# Fitting a Nanobody to a Mixed Greasy and Polar Surface on a Terminase

The target is a terminase from Halanaerobium, possibly only one domain of it; terminases belong to the machinery that packages viral DNA. The site poses a mixed chemical problem. Greasy and aromatic side chains (Leu55, Ile63, Ile68, Ile69, Ile70, Phe74) lie beside charged ones (Lys9, Glu62, Lys79), and loops offer polar backbone groups. A binder must bury the first kind, pair with the second and satisfy the third.

Target sequence: MSRKIGRTKDNELIKVYSAAEKYVVDIDSVTIGQFDTPGKAEEVAKVEMLRSYGLDYEQAREIVNSNIIISYNFLSDWKEKTDQKVEVVQKGKKWITKINGAYRGEADTKEDAERTADFILVSKQHPKWTVQQCWDYVDQERGS

The binder is a nanobody, a single antibody domain that makes contact through three loops (CDR1, CDR2 and CDR3) and, here, part of its framework. Both chains are numbered sequentially.

Starting nanobody sequence: EVQLVESGGGLVQAGGSLRLSCVASGIDTSNIMMAWYRQPPGNERDWVATIILRYTLYADSVKGRFTVSRDNAKNTLYLQMNSLEPEDTATYYCWDDLNGIWGQGTLVTVSS

A model of the two together, with the target as the first chain:
């Protein structure tokens, strides 16, 4: 199973996949390491992503091992023109928006969570539109 | 309700400086990843700078000229922009990565 982790500052794709009971980290199809657990492979991949932006190893590890939720989409993903898997799921009294498995936000209603998802997708599909143009489009398409 | 409100944009001559502010409400931003993006007229949004914990990251085009910072007591993210160039002309947006929320943006125009 191959999983995209993110992209380096130079827009190189970082992914982790399993092969022969190992977990392999690739950057643009170049293997940079293989590991015994998926957690270690993911840690290495995220550290390398952050290092590409100028952090040293210890700084990057501090971030990866913290409780901070990090979306690899914020740095490079907006130029990618791929289909996005949207999930809106209820957790308690909140509605969670996930895109490609990543937490993107929460709302008090399902409608607001879905509206957030629509905005994110429209923004990715129209990278030259302003934020306001994207919201106007979303509201128009939803009949609001 | 989580909101981000950017301010501080305006018209400035090349070589000048501006400081942008992003005031957050509805969420404590001290331990989340926040970022600045910009969108030049007719172009795609570009990443400018990110703050994670106490660490800051910059796009190559602004490194050394721009500084991102955060005042946790005021729940405010800043972008200090020095040595501005006409190519810095854009609408600047604050981004809350946890909630996936943009502000409305603030226009910066750098004249020659």
């Amino acid at each position: 199973m191959s999983r995209k982790i993110g992209r380096t500052k130079d827009n190189e794709l970082i992914k982790v996949y399993s092969a022969a009971e190992k977990y392999v980290v690739d950057i643009d199809s170049v293997t940079i390491g293989q590991f015994d657990t998926p957690g270690k492979a993911e840690e290495v991949a995220k550290v390398e992503m952050l290092r590409s932006y100028g952090l040293d190893y210890e700084q990057a590890r501090e971030i990866v091992n913290s409780n901070i939720i990090i979306s690899y989409n914020f740095l490079s993903d907006w130029k990618e023109k791929t289909d996005q898997k949207v999930e809106v799921v209820q957790k308690g009294k909140k509605w969670i928006t996930k895109i490609n498995g990543a937490y993107r936000g929460e709302a008090d209603t399902k409608e607001d969570a879905e509206r957030t998802a629509d905005f994110i997708l429209v923004s990715k599909q129209h990278p030259k539109w302003t934020v306001q143009q994207c919201w106007d489009y979303v509201d128009q398409e939803r009949g609001s | 309700e989580v909101q981000l409100v950017e301010s501080g944009g305006g018209l400035v001559q090349a070589g000048g400086s501006l400081r942008l502010s992003c005031v957050a409400s509805g969420i404590d931003t001290s331990n989340i990843m926040m970022a600045w993006y910009r969108q030049p007229p007719g172009n795609e949004r570009d990443w400018v700078a990110t703050i994670i914990l106490r660490y800051t990251l910059y796009a190559d085009s602004v490194k050394g000229r721009f500084t991102v910072s955060r005042d946790n007591a005021k729940n405010t993210l800043y972008l200090q922009m020095n040595s501005l160039e006409p190519e810095d002309t854009a609408t600047y947006y604050c981004w809350d990565d946890l909630n996936g929320i943009w502000g409305q943006g603030t226009l910066v125009t750098v004249s020659s």

All structures and all verdicts on binding below were computed, not measured in the laboratory. In the starting model, binder CDR2 supplied most of the contact: Ile52, Leu53, Tyr55 and Leu57 covered greasy target residues, while Arg54 formed a salt bridge with target Glu62. Each design below was compared with the baseline, meaning the best design so far.

1. Predicted binding to the target after S30E/I32V/I52V was reduced, and the baseline stayed as it was. In CDR1, Ser30 had no lasting target contact and Ile32 only grazed target Ile68; in CDR2, Ile52 packed against target Ile63. The model gave no reliable placement for the new side chains. Valine is smaller than isoleucine, so thinner greasy contact may have contributed, but the three mutations cannot be separated.

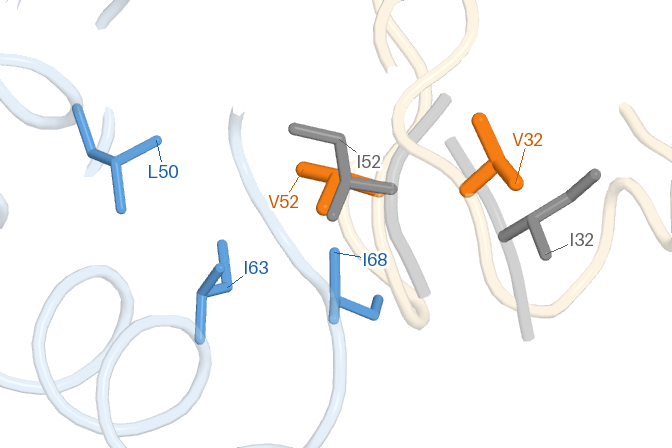
I32V and I52V near target residues Leu50, Ile63 and Ile68, with the old side chains in gray, the new ones in orange and the target's residues in blue. Here and below, any dashes link polar atoms that lie close in one sampled model; the text follows the consensus of the predictions, so the two can differ.

2. Judged against the baseline, T50H/Y55F/L98F was predicted to confer greatly diminished binding, and it was set aside. Before the change, CDR2 Tyr55 packed among target Leu55, Gln59, Glu62 and Ile63 and hydrogen-bonded to Glu62. CDR2 Thr50 lightly touched Phe74, and CDR3 Leu98 packed on Ile69. No trustworthy pose emerged afterwards. Phenylalanine lacks tyrosine's hydroxyl and so cannot replace the hydrogen bond to Glu62, one possible cost among three mutations.

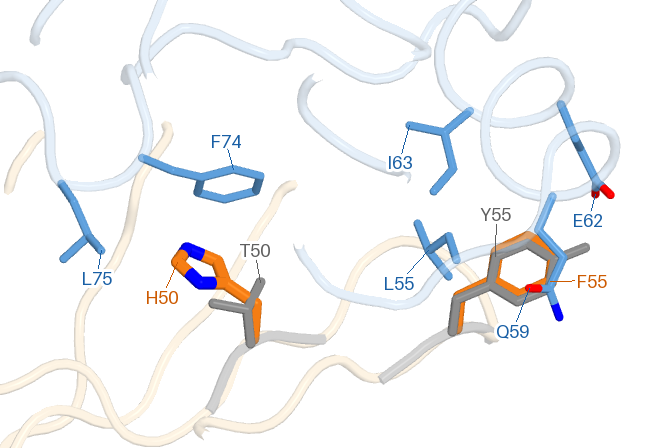
Y55F and T50H near target residues Leu55, Gln59, Glu62, Ile63, Phe74 and Leu75.

3. Binding was evaluated computationally for W95V, which helped by a large margin in the prediction; Val95 was carried forward. The contacts do not explain why. Neither the CDR3 tryptophan nor its valine replacement held a steady contact with the target. Elsewhere, binder Met33 gained packing on target Ser71, while binder Asp97 lost its hydrogen bond to that residue's backbone.

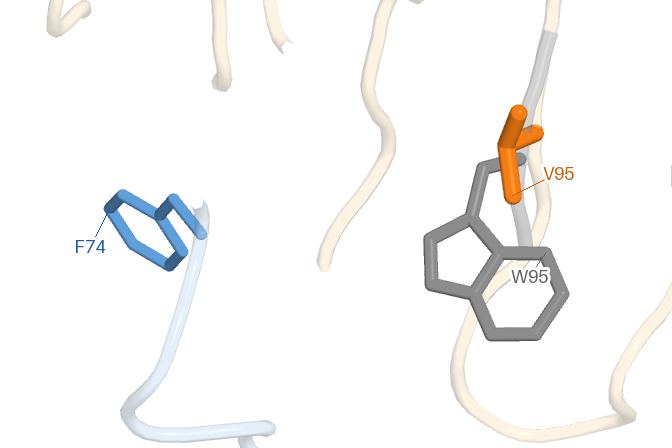
W95V, with target residue Phe74 drawn.

4. Grafting L98W onto the baseline was predicted to loosen its grip on the target, so Leu98 was kept. In CDR3, Leu98 packed on target Ile69 and Tyr103; Trp98 touched both and added Ile70 and Ser71. Yet binder Trp47 and Leu57 both lost their packing on target Phe74. The larger ring may have gained local contact at the expense of the fit next door.

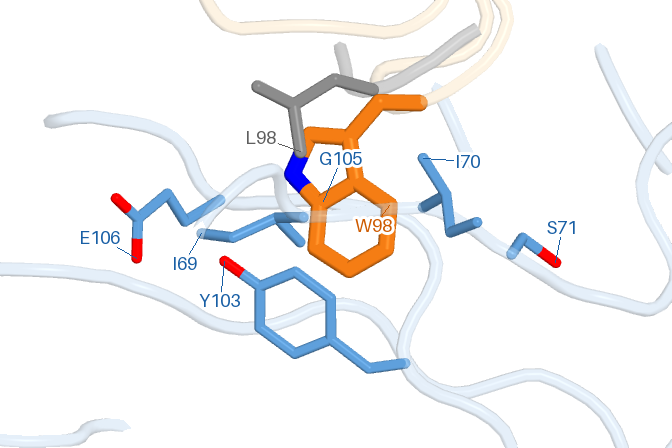
L98W near target residues Ile69, Ile70, Ser71, Tyr103, Gly105 and Glu106.

5. Predicted binding to the target after L53W/R54K was sharply reduced, and the baseline was unchanged. These CDR2 neighbors sit over target Glu62. Lys54 kept the salt bridge that Arg54 had made there, but Trp53 no longer packed on Ile63, though it still met Glu62 and Ile68. Binder Trp47 also lost Phe74, and binder Ile52 lost Ile68. Tryptophan's bulk may suit this spot poorly, although the pair was not tested separately.

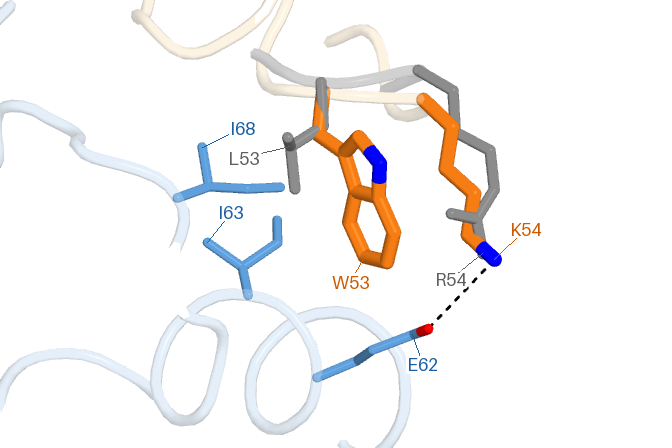
L53W and R54K near target residues Glu62, Ile63 and Ile68.

6. Judged against the baseline, M33E/D97N/N99R was predicted to confer improved binding, and all three mutations were carried forward. CDR1 Met33 had packed on target Ile70, Ser71 and Phe74. Glu33 gave up Phe74 but hydrogen-bonded to both the backbone and the side chain of Ser71. In CDR3, Asn97 hydrogen-bonded to the backbone of Asn73, while Arg99 only brushed Gly105 and Glu106. Binder Arg45 also gained a hydrogen bond to Ser123. Polar side chains plausibly suit this polar stretch of loop, but the credit belongs to the group.

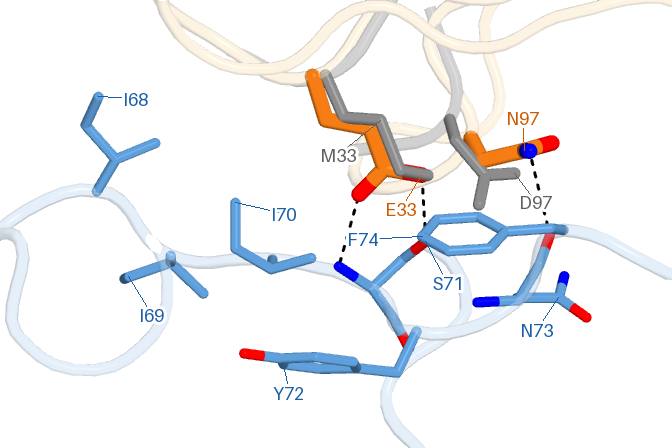
M33E and D97N near target residues Ile68, Ile69, Ile70, Ser71, Tyr72, Asn73 and Phe74.

7. Binding was evaluated computationally for R54K/Y55K/L98F, which hurt it badly in the prediction; the baseline stood. Arg54 had paired with target Glu62, Tyr55 had packed among Leu55, Gln59, Glu62 and Ile63, and Leu98 had covered Ile69, Ser71 and Tyr103. The new arrangement could not be modelled with confidence. Replacing Tyr55 with lysine puts a charged chain in place of an aromatic ring beside greasy residues, a likely but unproven contributor.

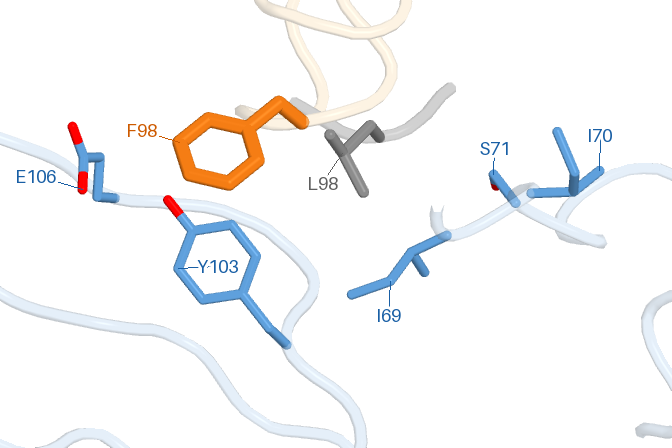
L98F near target residues Ile69, Ile70, Ser71, Tyr103 and Glu106.

8. Grafting I32V/E33L/G100D onto the baseline was predicted to loosen its grip on the target severely, and none of the three was kept. Glu33 had hydrogen-bonded to target Ser71 and packed on Ile70. Ile32 lay lightly against Ile68, and CDR3 Gly100 lightly against Arg104, Gly105 and Thr116. The replacements had no dependable pose. Leucine's side chain cannot form the hydrogen bonds that glutamate made, which may be part of the loss.

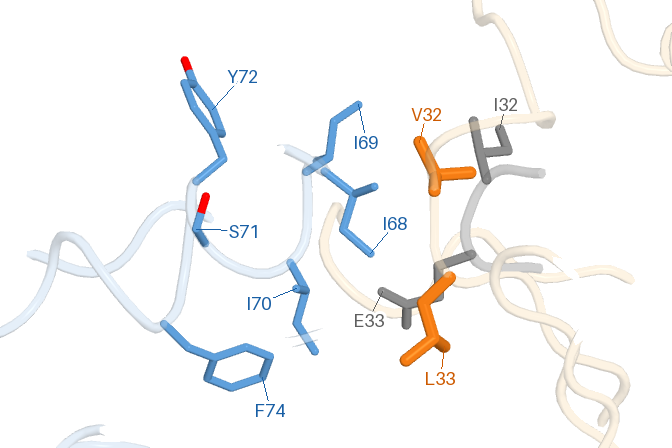
E33L and I32V near target residues Ile68, Ile69, Ile70, Ser71, Tyr72 and Phe74.

9. Predicted binding to the target after L53F/Y55T/L57K was greatly reduced, and the baseline remained. All three positions lie in CDR2. Leu53 had packed on target Glu62, Ile63 and Ile68; Tyr55 had packed on Leu55 and its neighbors while hydrogen-bonding to Glu62; Leu57 had packed on Tyr53, Leu55 and Phe74. No reliable pose followed. Threonine is much smaller than tyrosine, and lysine brings charge to a greasy patch, so lost burial is a reasonable inference for the set.

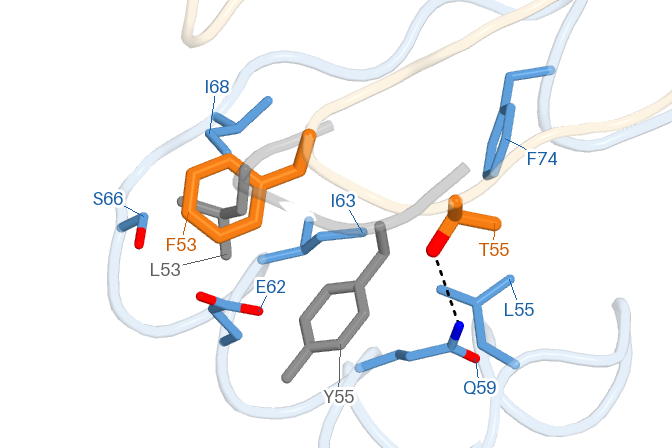
Y55T and L53F near target residues Leu55, Gln59, Glu62, Ile63, Ser66, Ile68 and Phe74.

10. Judged against the baseline, E33D/L57N was predicted to confer much weaker binding, and it was not adopted. Aspartate keeps glutamate's charge on a shorter side chain, at a position that had held target Ser71 by hydrogen bonds. Asparagine replaced a leucine that had packed on Tyr53, Leu55 and Phe74. The model did not settle on a credible placement for either. A polar side chain among those greasy and aromatic residues is one plausible fault; the shortened acid may be another.

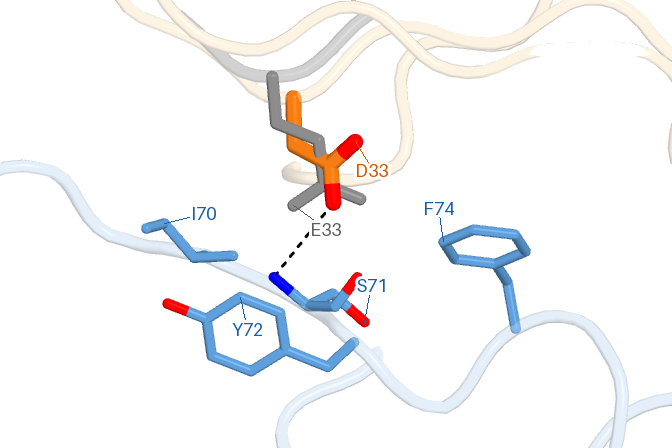
E33D near target residues Ile70, Ser71, Tyr72 and Phe74.

11. Binding was evaluated computationally for T50L, which hurt it in the prediction, so Thr50 was retained. In CDR2, Thr50 packed on target Phe74, and Leu50 added Leu75. Binder Arg45 also gained hydrogen bonds to the backbones of Ser123 and Trp129. Against this, Glu33 lost its hydrogen bond to the side chain of Ser71, and binder Tyr37 lost those to the backbones of Asn73 and Phe74. Extra greasy contact apparently did not repay the lost polar ones.

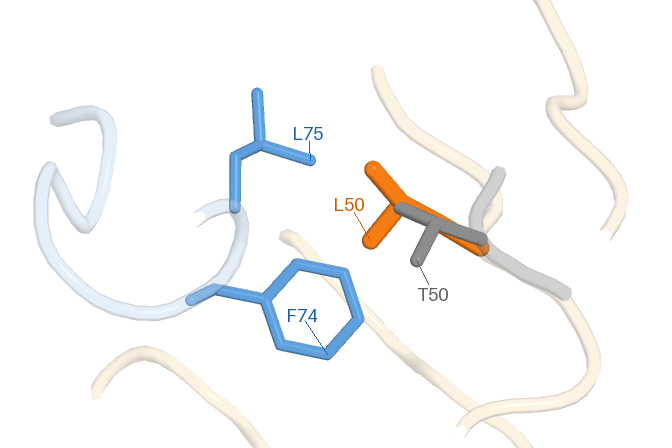
T50L near target residues Phe74 and Leu75.

12. Grafting E33M/T50L/L53N onto the baseline was predicted to loosen its grip on the target severely, and the baseline held. Met33 packed on target Ile70 and Phe74 but lost Glu33's hydrogen bonds to Ser71. Leu50 packed on Phe74, as Thr50 had. Asn53 kept only Ile68, where Leu53 had also covered Glu62 and Ile63. Binder Tyr37 again lost its backbone hydrogen bonds, and binder Asp46 lost a salt bridge with Lys79. Polar asparagine is probably a poor match for the isoleucines, though T50L alone was already predicted to be harmful.

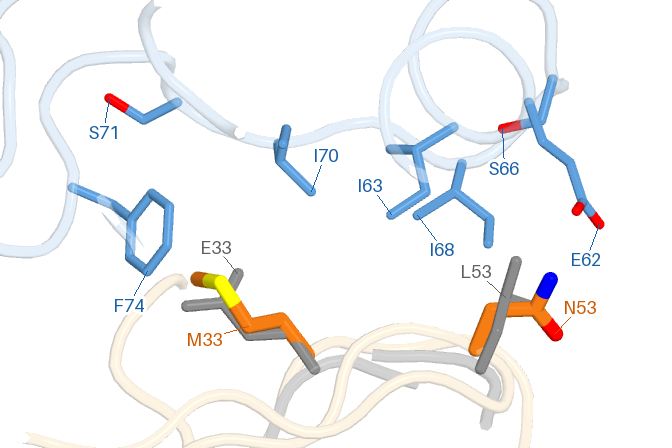
E33M and L53N near target residues Glu62, Ile63, Ser66, Ile68, Ile70, Ser71 and Phe74.

13. Predicted binding to the target after E33Y was essentially unchanged, and Glu33 stayed in the baseline. Tyr33 gave up the hydrogen bonds to target Ser71 and packed instead on Ile68 and Phe74. Binder Trp47 gained packing on Leu75, and binder Tyr93 gained a hydrogen bond to the backbone of Val131, while binder Leu98 lost Ile69. Aromatic packing may have offset the lost polar contacts, two different chemistries reaching a similar result.

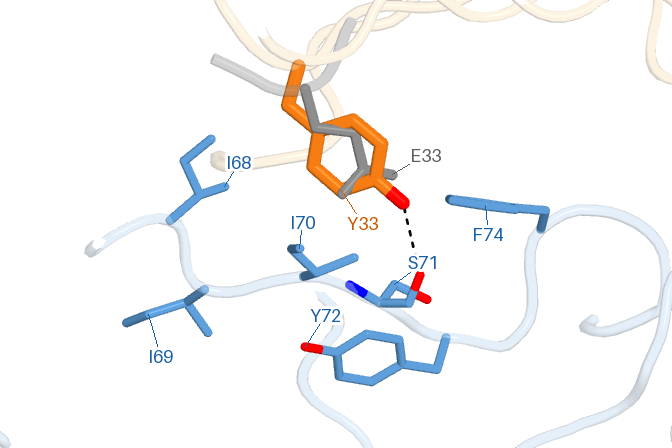
E33Y near target residues Ile68, Ile69, Ile70, Ser71, Tyr72 and Phe74.

14. Judged against the baseline, T50S/Y58H/L98D was predicted to confer far weaker binding, and it was dropped. Ser50 lost Thr50's packing on target Phe74, and His58 lost even the light touch that Tyr58 had made with Lys9. Asp98 merely skimmed Ile69, Tyr103 and Arg104, where Leu98 had packed on Ile69, Ser71 and Tyr103. Binder Trp47 also lost Phe74. A charged aspartate is a doubtful partner for Ile69, but the other two mutations may share the blame.

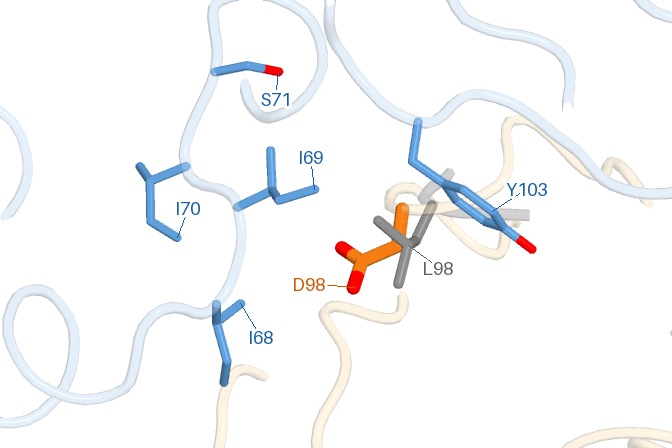
L98D near target residues Ile68, Ile69, Ile70, Ser71 and Tyr103.

15. Binding was evaluated computationally for I52Y/L57M, which hurt it badly in the prediction; both original CDR2 residues were kept. Ile52 had packed on target Ile63, Ile70 and Phe74, and Leu57 on Tyr53, Leu55 and Phe74. The model offered no dependable new pose. Tyrosine is much larger than isoleucine and may not fit the same space, whereas methionine stays greasy; even so, the pair leaves the cause unresolved.

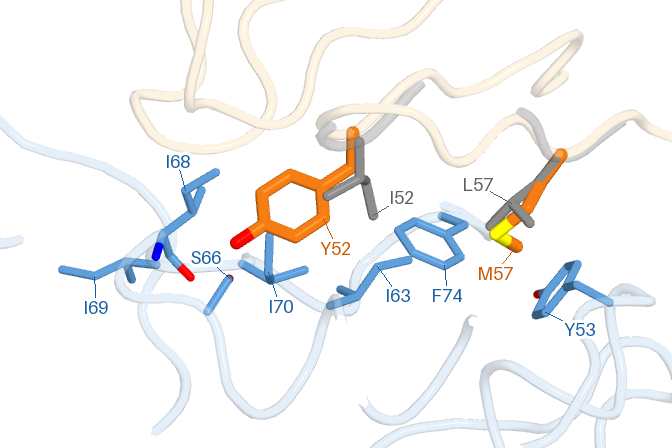
L57M and I52Y, laid onto the earlier design's pose, near target residues Tyr53, Ile63, Ser66, Ile68, Ile69, Ile70 and Phe74.

16. Grafting V95W/G100Q onto the baseline was predicted to improve its grip on the target, and both mutations were carried forward. Trp95 restored the starting residue and made only light contact with target Ser71 and Asp77. Gln100 packed on Arg104 and Ile120, where Gly100 had made only slight contact. Binder Glu44 gained a salt bridge with Lys79, as binder Asp46 lost its own. Glutamine's side chain offers contact that glycine cannot, a plausible benefit, but the pair was not separated.

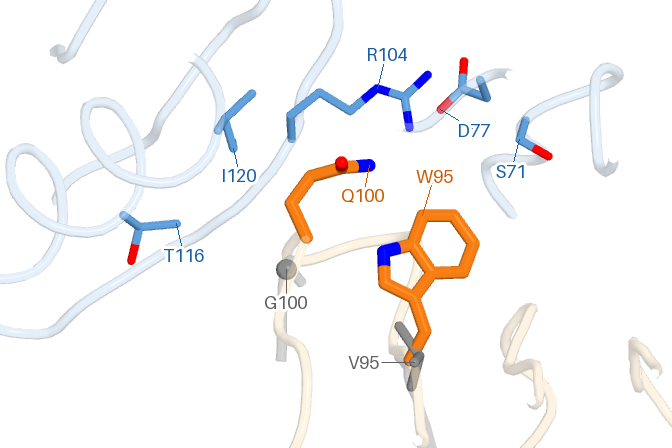
G100Q and V95W near target residues Ser71, Asp77, Arg104, Thr116 and Ile120.

17. Predicted binding to the target after L98A was essentially unchanged, and Leu98 stayed. Ala98 still packed on target Ile69, lost Tyr103, and hydrogen-bonded to Arg104 through its own backbone. Binder Trp95 gained packing on Trp78, while binder Asn97 lost a hydrogen bond to the backbone of Ile69. These gains and losses may roughly cancel.

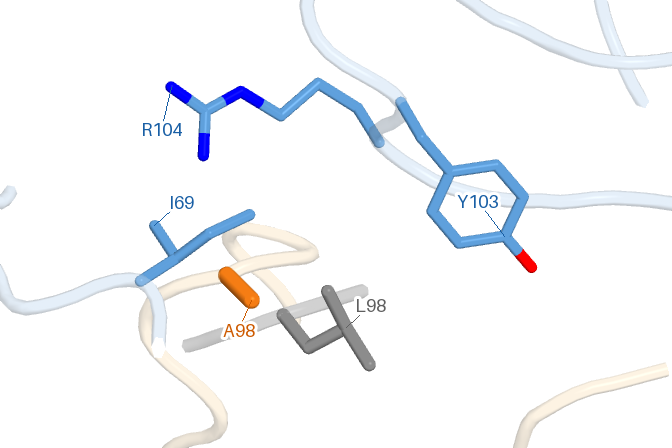
L98A near target residues Ile69, Tyr103 and Arg104.

The overall best was therefore the design reached with V95W/G100Q. It differs from the starting nanobody by M33E/D97N/N99R/G100Q, has tryptophan at position 95 once more, and is predicted to bind far better than the start.

Final nanobody sequence: EVQLVESGGGLVQAGGSLRLSCVASGIDTSNIEMAWYRQPPGNERDWVATIILRYTLYADSVKGRFTVSRDNAKNTLYLQMNSLEPEDTATYYCWDNLRQIWGQGTLVTVSS

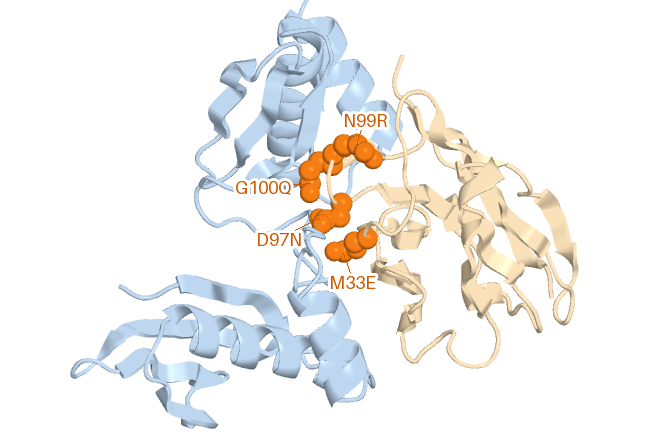
The whole final complex, with the target in pale blue, the binder in pale orange, and the side chains that differ from the start as orange spheres.

What, then, does this target want from a binder? The predictions favor a greasy CDR2 surface: Ile52, Leu53 and Leu57 against target Tyr53, Leu55, Ile63, Ile68, Ile70 and Phe74. Every design that altered Leu53 or Leu57 was predicted to be much worse, and both that altered Ile52 also lost ground, but always in company with other mutations. Tyr55 deserves the same cautious protection, since it combines packing with a hydrogen bond to Glu62. At position 54 a positive charge suits Glu62; lysine kept that salt bridge in one model, though only within losing groups.

Position 50 gives a cleaner lesson: threonine was favored over the larger, greasier leucine. Position 33 is more flexible, with glutamate and tyrosine predicted to be about equal, while aspartate, leucine and methionine appeared only in losing combinations after glutamate was in place. At position 98, leucine and alanine were comparable and tryptophan was worse, so modest greasy side chains seem safer than bulk; phenylalanine and aspartate remain doubtful because they were never tested alone.

Position 95 resists a simple rule. Valine was strongly favored early, yet tryptophan returned in a better design alongside Gln100, so its effect may depend on its surroundings. Asn97, Arg99 and Gln100 are supported only as members of winning groups. In the framework, Asp60 and Glu44 pair with target Lys9 and Lys79, and Trp47 covers Tyr53, Phe74 and Leu75; these went untested, but are sensible to keep. Above all, the predictions advise against placing polar or charged groups in the greasy CDR2 patch, and against assuming that a larger side chain, or a longer list of contacts, means a better fit.